The site considered here, on a JAB domain-containing protein, poses a problem of mixed chemistry. Aliphatic and aromatic side chains lie among acidic and basic ones across helices and loops, so a binder must cover nonpolar surface while compensating any polar group it removes from water. The binder is a nanobody, and each variant is made from, and compared with, the current lead. All structures and binding effects described are predicted by computation rather than measured.

Target sequence: MWKQEAEKHFQGCKPAEGCGLLAEKDGKEFFWPCKNLASHLDVEITFAIDPLDYAACEDSGAEVLAVIHSHVEGGAEPSEADKKNCRIFMLDWYIYSIQDDNWHYMETELC

Starting nanobody: DVQLQASGGGSVQAGGSLRLSCVASQNISSFDAMGWYRQVPGSQRERVALIIGSFTFYAGSVEGRFTISRDNAKNSIYLQMNNLKPEDSAVYYCRAAGDEAYWGQGTQVTVSS

Co-folded model of the target and the binder:
């Protein structure tokens, strides 16, 4: 299940927020781990998907369905930065709260 | 108030080319992202191409055939569409996004066999 794979990745990214993509190929959904560029390039954004990881996922023949990222502390509710990124990428969005061990889903149409 | 004006649609035979243009009423360098989307009646809009900073992203179905570009001096983005297929027939919309998102009105692309 892609959620279990994502949670494992997010634990490994701590104390930084982790991120990745929900992808689909041949009728199967899976988690595609990505680097979070916000921890390296832009301190005003809690995360940013590495464009190279996104391109690699598409190049593998998979279809990107959503962006997935974690909150280390606090709940799964989207921040204003999360809403902006959802708006920019126009993809559905999943947020996992490591602290609360729960998920939030945000549809791109609501961004 | 941001306005986006899309143009360049039309009818072509399969294998042909079209170039779409989208002109913004404000400086496009102020947006974080701009892109092209398309919609067939009865379906949701789908992302075709997106430009964020210097990075471009394409739907798998158009990669290698379509090219998005930006001209800040003309406040415009473009979509060069080569080797068009009937499956590319749709209404194409441009979008600008940042603190808010704005949509242009669509331009019809029709590709006949």
């Amino acid at each position: 299940m892609w959620k279990q794979e994502a949670e494992k990745h997010f634990q490994g990214c701590k104390p930084a927020e982790g991120c990745g993509l929900l992808a689909e190929k041949d009728g199967k959904e899976f988690f595609w781990p990505c680097k979070n560029l916000a921890s390296h390039l832009d301190v005003e954004i809690t995360f940013a998907i590495d464009p190279l990881d996104y391109a690699a996922c598409e190049d593998s023949g998979a279809e990107v369905l959503a962006v997935i990222h974690s909150h280390v502390e606090g709940g799964a509710e989207p921040s204003e930065a999360d809403k902006k990124n959802c708006r920019i990428f126009m993809l559905d969005w999943y947020i996992y709260s490591i602290q609360d061990d729960n998920w939030h889903y945000m549809e791109t149409e609501l961004c | 108030d941001v306005q986006l004006q899309a143009s360049g649609g039309g009818s072509v035979q399969a294998g042909g080319s079209l170039r779409l243009s989208c002109v913004a009423s404000q400086n496009i360098s102020s947006f974080d992202a701009m892109g092209w989307y398309r919609q067939v009646p009865g379906s949701q809009r789908e992302r075709v191409a997106l430009i964020i900073g210097s990075f471009t992203f394409y739907a798998g179905s158009v990669e290698g055939r379509f090219t998005i570009s930006r001209d800040n001096a003309k406040n415009s983005i473009y979509l060069q569409m080569n080797n068009l297929k009937p499956e590319d027939s749709a209404v194409y919309y441009c979008r600008a996004a940042g603190d808010e998102a704005y949509w242009g009105q669509g331009t019809q692309v029709t590709v006949s066999s």

Numbering is sequential along each chain and follows no antibody scheme. At the outset, the binder's A33 and I52 rest against target I88, its F55 and F57 against target P51, and its framework residues Y37 and W103 against target M90.

Were the binder to take on A101D, the predicted result would be improved binding. In CDR3, the alanine lies against target R87, whereas the aspartate only grazes it, so a salt bridge cannot be credited. Elsewhere, binder F57 reaches target I49, binder R95 meets target I88, and the backbone of binder G60 hydrogen-bonds to target E58, although binder D32 leaves target I88. The benefit may come from this resettling, and A101D is carried forward.

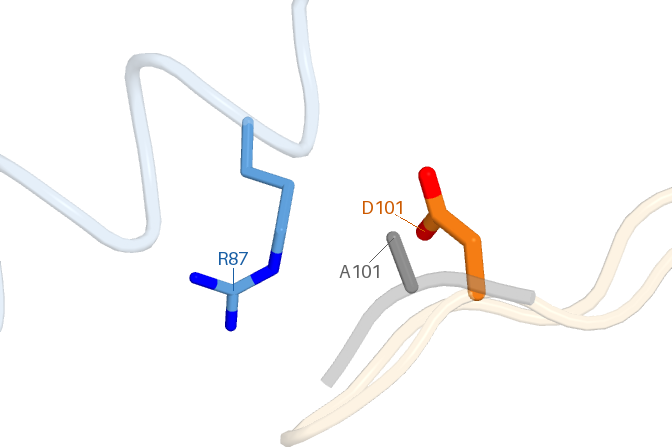
A101D beside target R87, with the old side chain in gray, the new one in orange and the target in blue. Each close-up shows one of several predicted models, with close polar atoms joined by dashes; the text counts only contacts that most of the models share.

Between I52K and the current lead, the predicted advantage goes heavily to the lead. The CDR2 isoleucine touches target I88 and F89, while lysine keeps only I88. Binder L50 takes up contact with target F89, but probably cannot offset the cost of placing a charge beside these nonpolar groups.

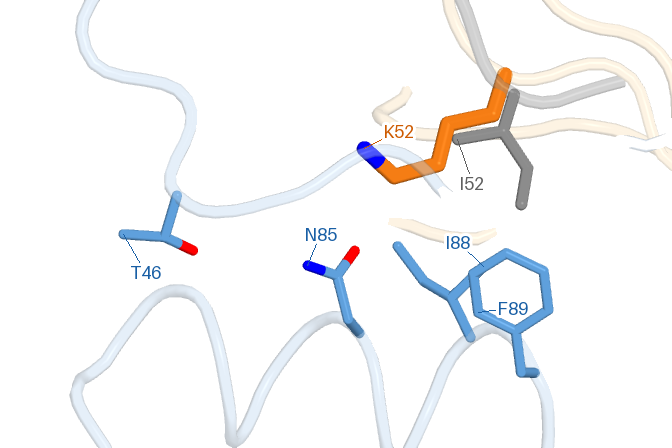
I52K with target T46, N85, I88 and F89.

With A33S installed, the nanobody is expected to prove a far inferior binder. The CDR1 alanine sets its methyl group against target I88, and the serine variant cannot be placed reliably on the target. A hydroxyl may be costly to desolvate at this nonpolar contact.

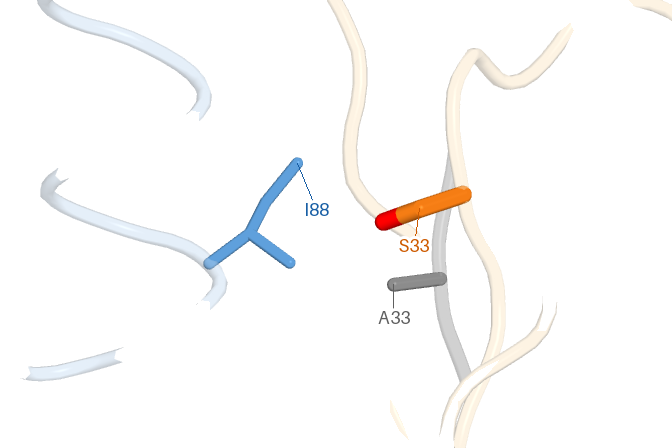
A33S beside target I88.

The model suggests that I52L/S54D leaves affinity higher than before. Leucine preserves the isoleucine's hydrophobic contacts with target I88 and F89, and CDR2 position 54 has no persistent partner as either serine or aspartate. The contacts do not explain the gain, and both mutations enter the current lead.

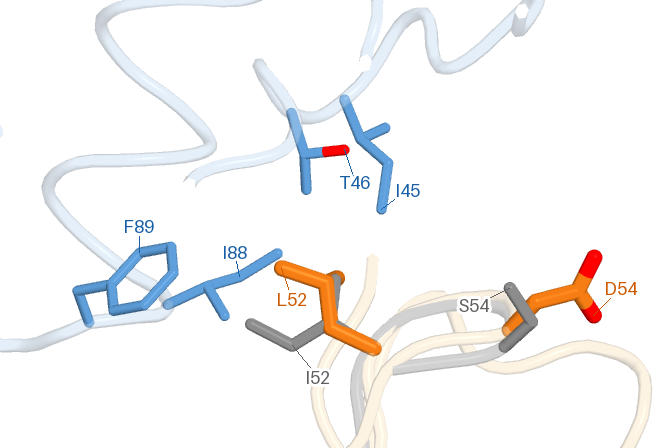
I52L/S54D with target I45, T46, I88 and F89.

Were this new lead to take on A33S, the result would be a large loss of predicted binding. Here serine still touches target I88, but the surroundings shift: binder L52 and R95 lose their packing against that residue, binder Y37 and L50 engage it, and binder R47 loses its salt bridge to target E58. Even a small polar addition appears to disturb the fit.

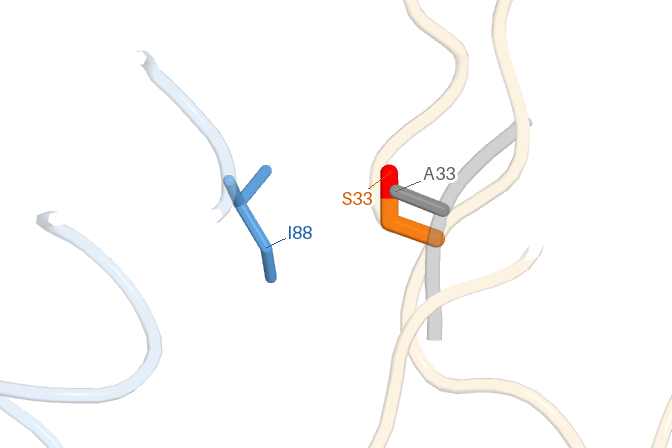
A33S in the updated lead, beside target I88.

Setting L52S/F57Y against the current lead gives the variant the advantage in computed binding. Serine gives up target F89 and scarcely reaches target I88, while binder L50 comes into contact with F89. The CDR2 tyrosine keeps the phenylalanine's contacts with target I49, P51, Y54 and F89 and adds a hydrogen bond to the I49 backbone. That bond is a plausible source of the gain, though the pairing prevents attribution. Both mutations are kept, so position 52 evidently need not be large and hydrophobic.

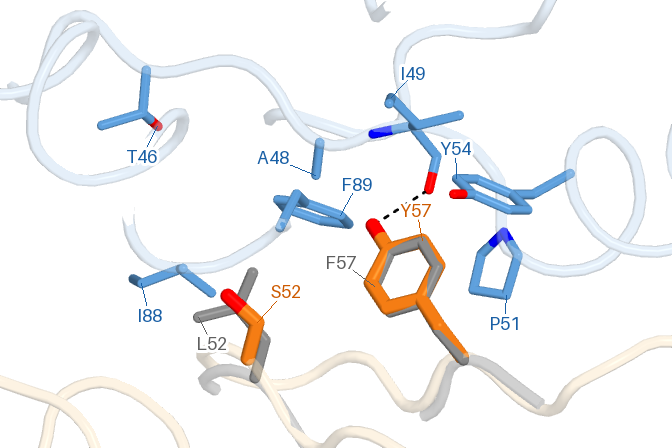
L52S/F57Y with target I49, P51, Y54, I88 and F89.

With R95F in place, the nanobody is predicted to bind far less well. The CDR3 arginine hydrogen-bonds to the backbone of target R87 and I88 and lies against target I88 and M90. Phenylalanine retains only the packing with I88, and the salt bridge from binder R47 to target E58 also disappears. A ring without donors presumably cannot replace a guanidinium group that satisfies backbone carbonyls.

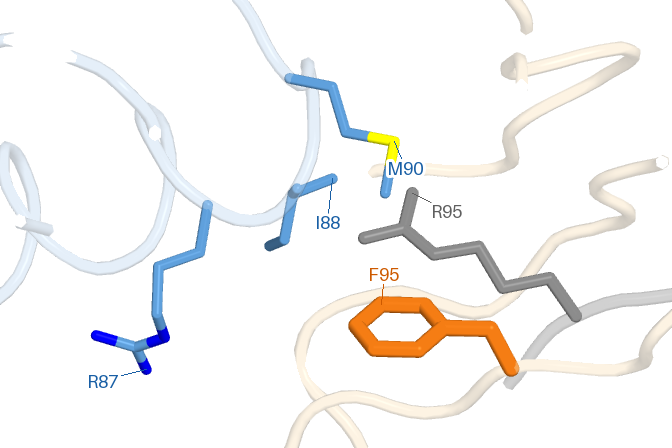
R95F with target R87, I88 and M90.

According to the model, L50I/Y57D leaves affinity much lower. In the lead, binder L50 touches target F89, and binder Y57 covers the patch around target P51 and Y54. No dependable binding geometry emerges for the variant. Exchanging a ring for a short carboxylate is a likely cause, but the altered branching at position 50 may contribute.

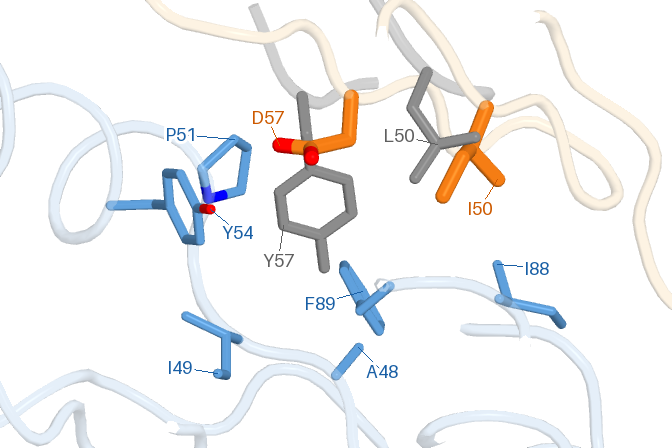
L50I/Y57D with target I49, P51, Y54, I88 and F89.

Were the binder to acquire D32Q, predicted binding would fall steeply. The CDR1 aspartate lies against target K84 and forms a salt bridge with it. Glutamine is neutral and longer, and either difference could matter, since the variant's placement is too uncertain to reveal new contacts.

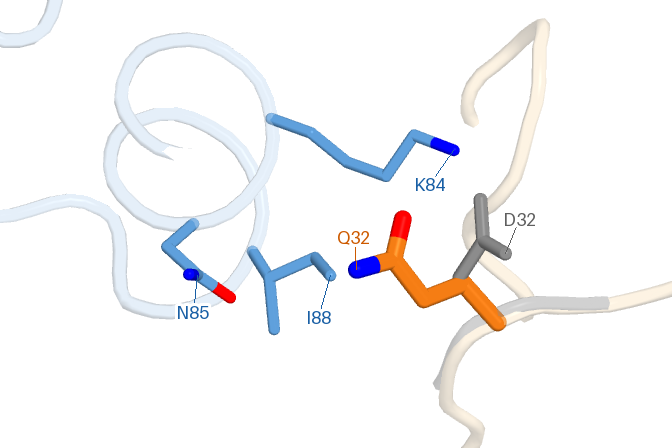
D32Q laid onto the lead's pose, with target K84, N85 and I88.

For A33L/T56Q versus the current lead, the prediction strongly favors the lead. Binder A33 sits directly against target I88, whereas binder T56 in CDR2 only brushes target P51. Crowding by leucine is therefore the more natural explanation, although the mutations are not separated and the modelled complex is unreliable.

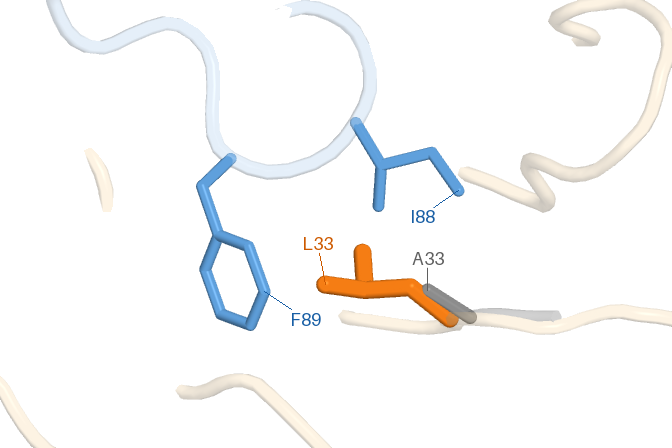
A33L with target I88 and F89.

With A33P installed, the design is expected to be a much poorer binder. The alanine's contact with target I88 has no trustworthy counterpart, because the variant's orientation is unresolved. Proline is nonpolar, but it removes a backbone NH and restricts the chain, which may distort CDR1.

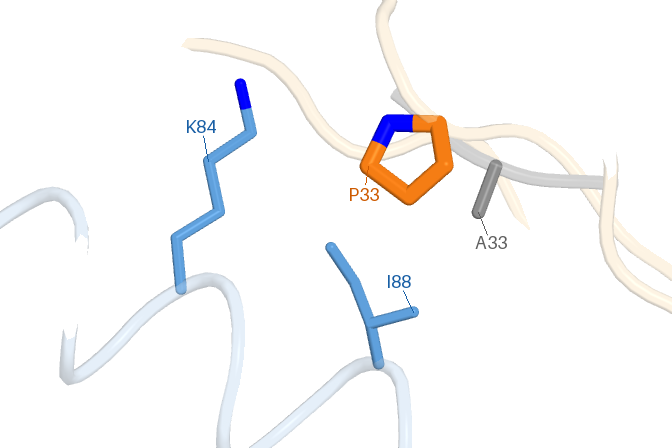
A33P with target K84 and I88.

The model suggests that L50M/Y57S leaves affinity far below that of the current lead. Serine retains a hydroxyl, yet lacks the ring that covers target P51 and Y54 and carries the tyrosine's hydroxyl to the backbone of target I49. With no reliable structure, the effect of methionine on the contact with target F89 remains unknown.

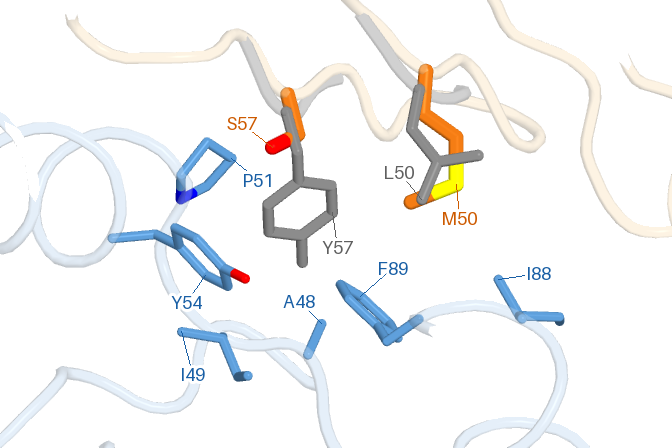
L50M/Y57S laid onto the lead's pose, with target I49, P51, Y54 and F89.

Were the binder to take on Y57I/R95V, a large loss of binding would be expected. The original side chains hydrogen-bond to the target backbone, tyrosine at I49 and arginine at R87 and I88. Their shorter aliphatic replacements cannot do so, which may be why no well-defined complex results, though the share of each is unclear.

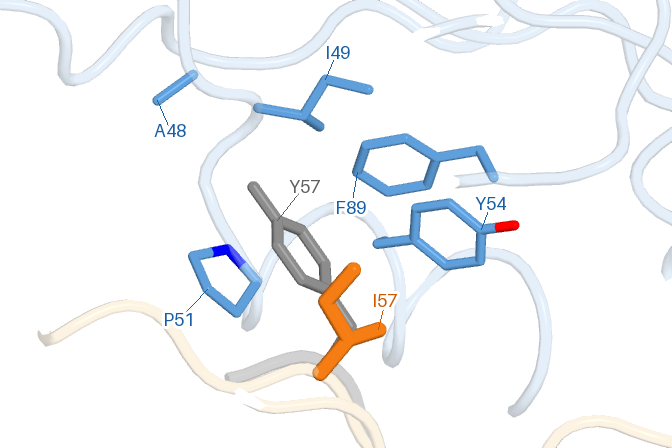
Y57I laid onto the lead's pose, with target I49, P51, Y54 and F89.

Between T56D and the current lead, the advantage in predicted binding goes to the variant. Like threonine, aspartate makes only glancing contact with target P51, but binder D32 regains target I88 and binder E63 meets target A55. The effect seems indirect, perhaps acting through loop conformation or longer-range electrostatics. T56D is carried forward.

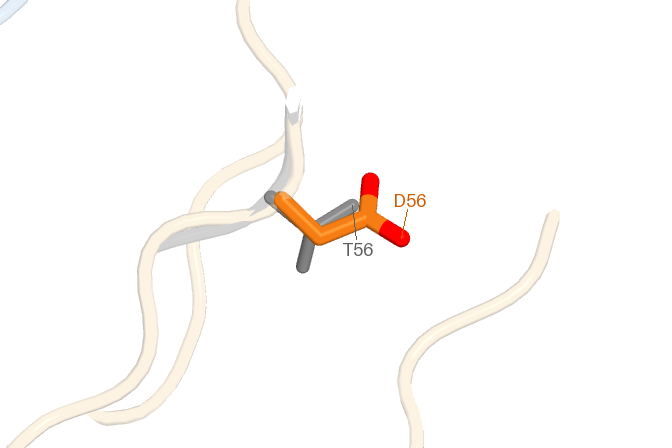
T56D, with no target residue near enough to be drawn.

With Y57A installed, the nanobody is predicted to prove far inferior. A methyl group can neither span target I49, P51, Y54 and F89 nor supply the tyrosine's hydrogen bond, and the variant finds no convincing placement. This single mutation isolates the importance of the side chain at position 57.

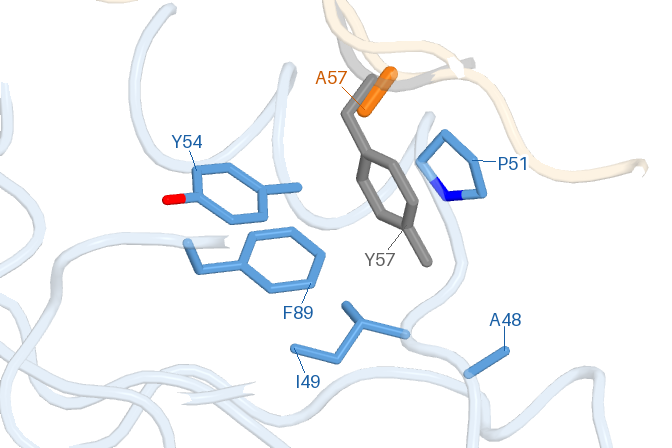
Y57A laid onto the lead's pose, with target I49, P51, Y54 and F89.

The model indicates that D56T/Y57F leaves affinity much lower than before. Position 56 stays at the fringe of target P51. Phenylalanine still touches target I49, P51 and F89, but loses the backbone hydrogen bond and the contact with target Y54, which now hydrogen-bonds to binder R47. This supports a role for the tyrosine hydroxyl, with the caveat that the favorable T56D is undone at the same time.

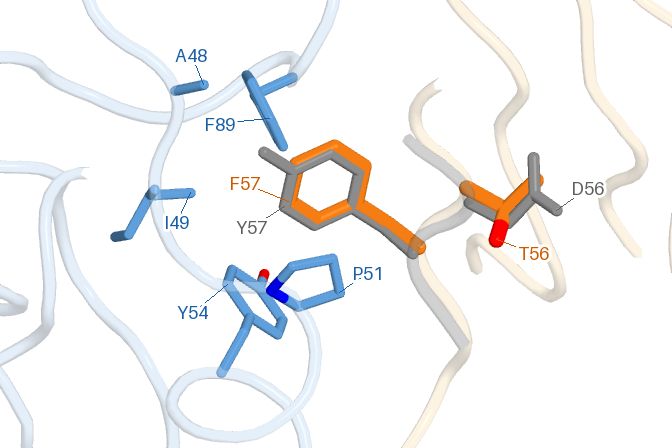
D56T/Y57F with target I49, P51, Y54 and F89.

Were the binder to adopt A33G/F55M, predicted binding would be about unchanged. Glycine largely withdraws from target I88, methionine reproduces the CDR2 phenylalanine's contacts with target L37, A48 and P51, and binder S52 now reaches target F89. Both mutations may be tolerated, or their effects may cancel. The current lead is retained.

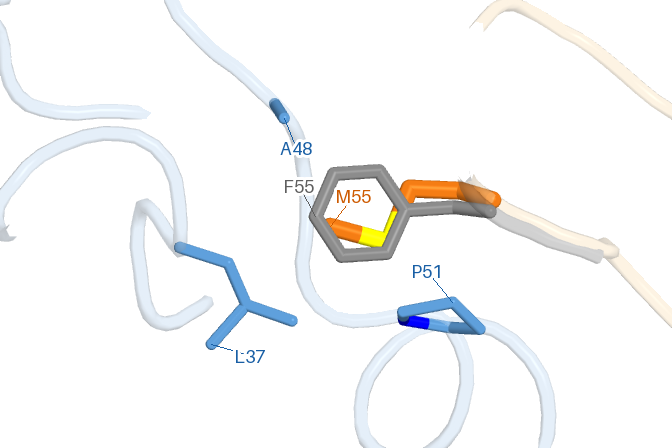
F55M with target L37, A48 and P51.

Comparing R95Y with the current lead gives the lead a large predicted advantage. Tyrosine lies against target I88 but loses the arginine's contact with target M90 and its hydrogen bonds to the backbone of target R87 and I88. New hydrogen bonds from binder Y37 and R47 apparently fail to compensate, and a phenol seems no more able than a phenyl ring to replace the guanidinium.

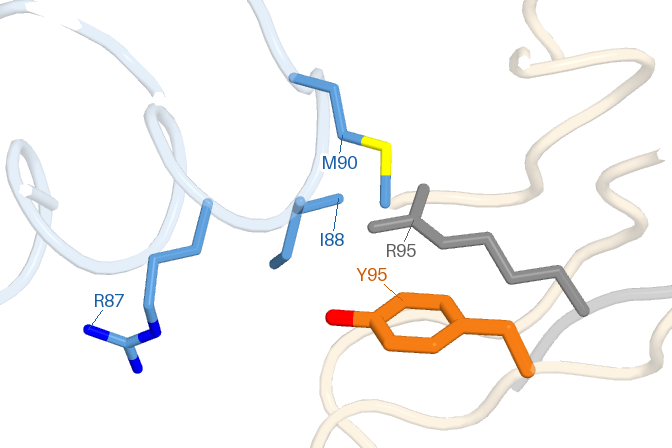
R95Y with target R87, I88 and M90.

With D32N installed, the nanobody is expected to be an inferior binder. Asparagine stays against target K84, but a neutral hydrogen bond replaces the salt bridge, and contact with target I88 is lost. The penalty is milder than that of D32Q in an earlier lead, suggesting that both charge and length matter.

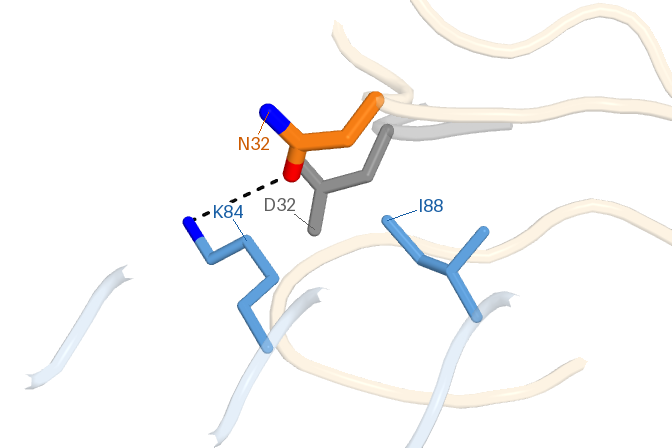
D32N with target K84 and I88.

The best design overall carries I52S/S54D/T56D/F57Y/A101D. Its interface is modelled with confidence, and it is predicted to bind far better than the starting nanobody.

Final sequence: DVQLQASGGGSVQAGGSLRLSCVASQNISSFDAMGWYRQVPGSQRERVALISGDFDYYAGSVEGRFTISRDNAKNSIYLQMNNLKPEDSAVYYCRAAGDEDYWGQGTQVTVSS

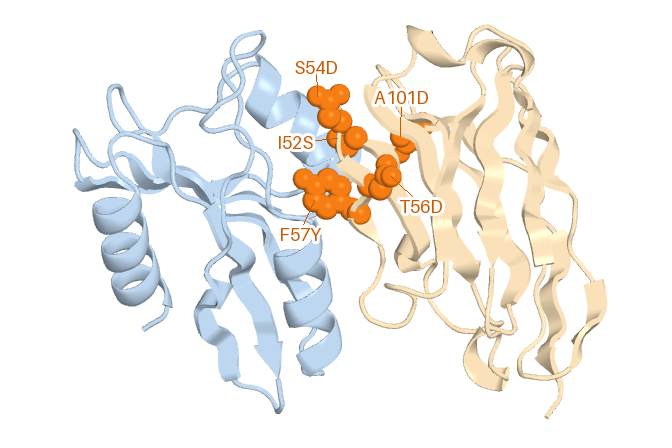
The final complex, with the target in pale blue, the binder in pale orange and side chains that differ from the start as orange spheres.

For this target, the predictions favor hydrophobic coverage secured by well-placed polar bonds. Binder position 57 is best served by tyrosine, which covers the patch around target P51 and bonds to the backbone of target I49. Position 95 favors arginine for the backbone of target R87 and I88, position 32 aspartate for target K84, and position 33 a small nonpolar residue such as alanine against target I88. Binder L50, F55, Y37 and W103 supply further nonpolar contact and binder R47 pairs with target E58, although none of these is varied alone. Aspartate is favored at the peripheral binder positions 56 and 101 and accepted at 54. The predictions argue against lysine at 52, serine, proline or probably bulk at 33, neutral amides at 32, aromatic rings at 95, and loss of the ring at 57.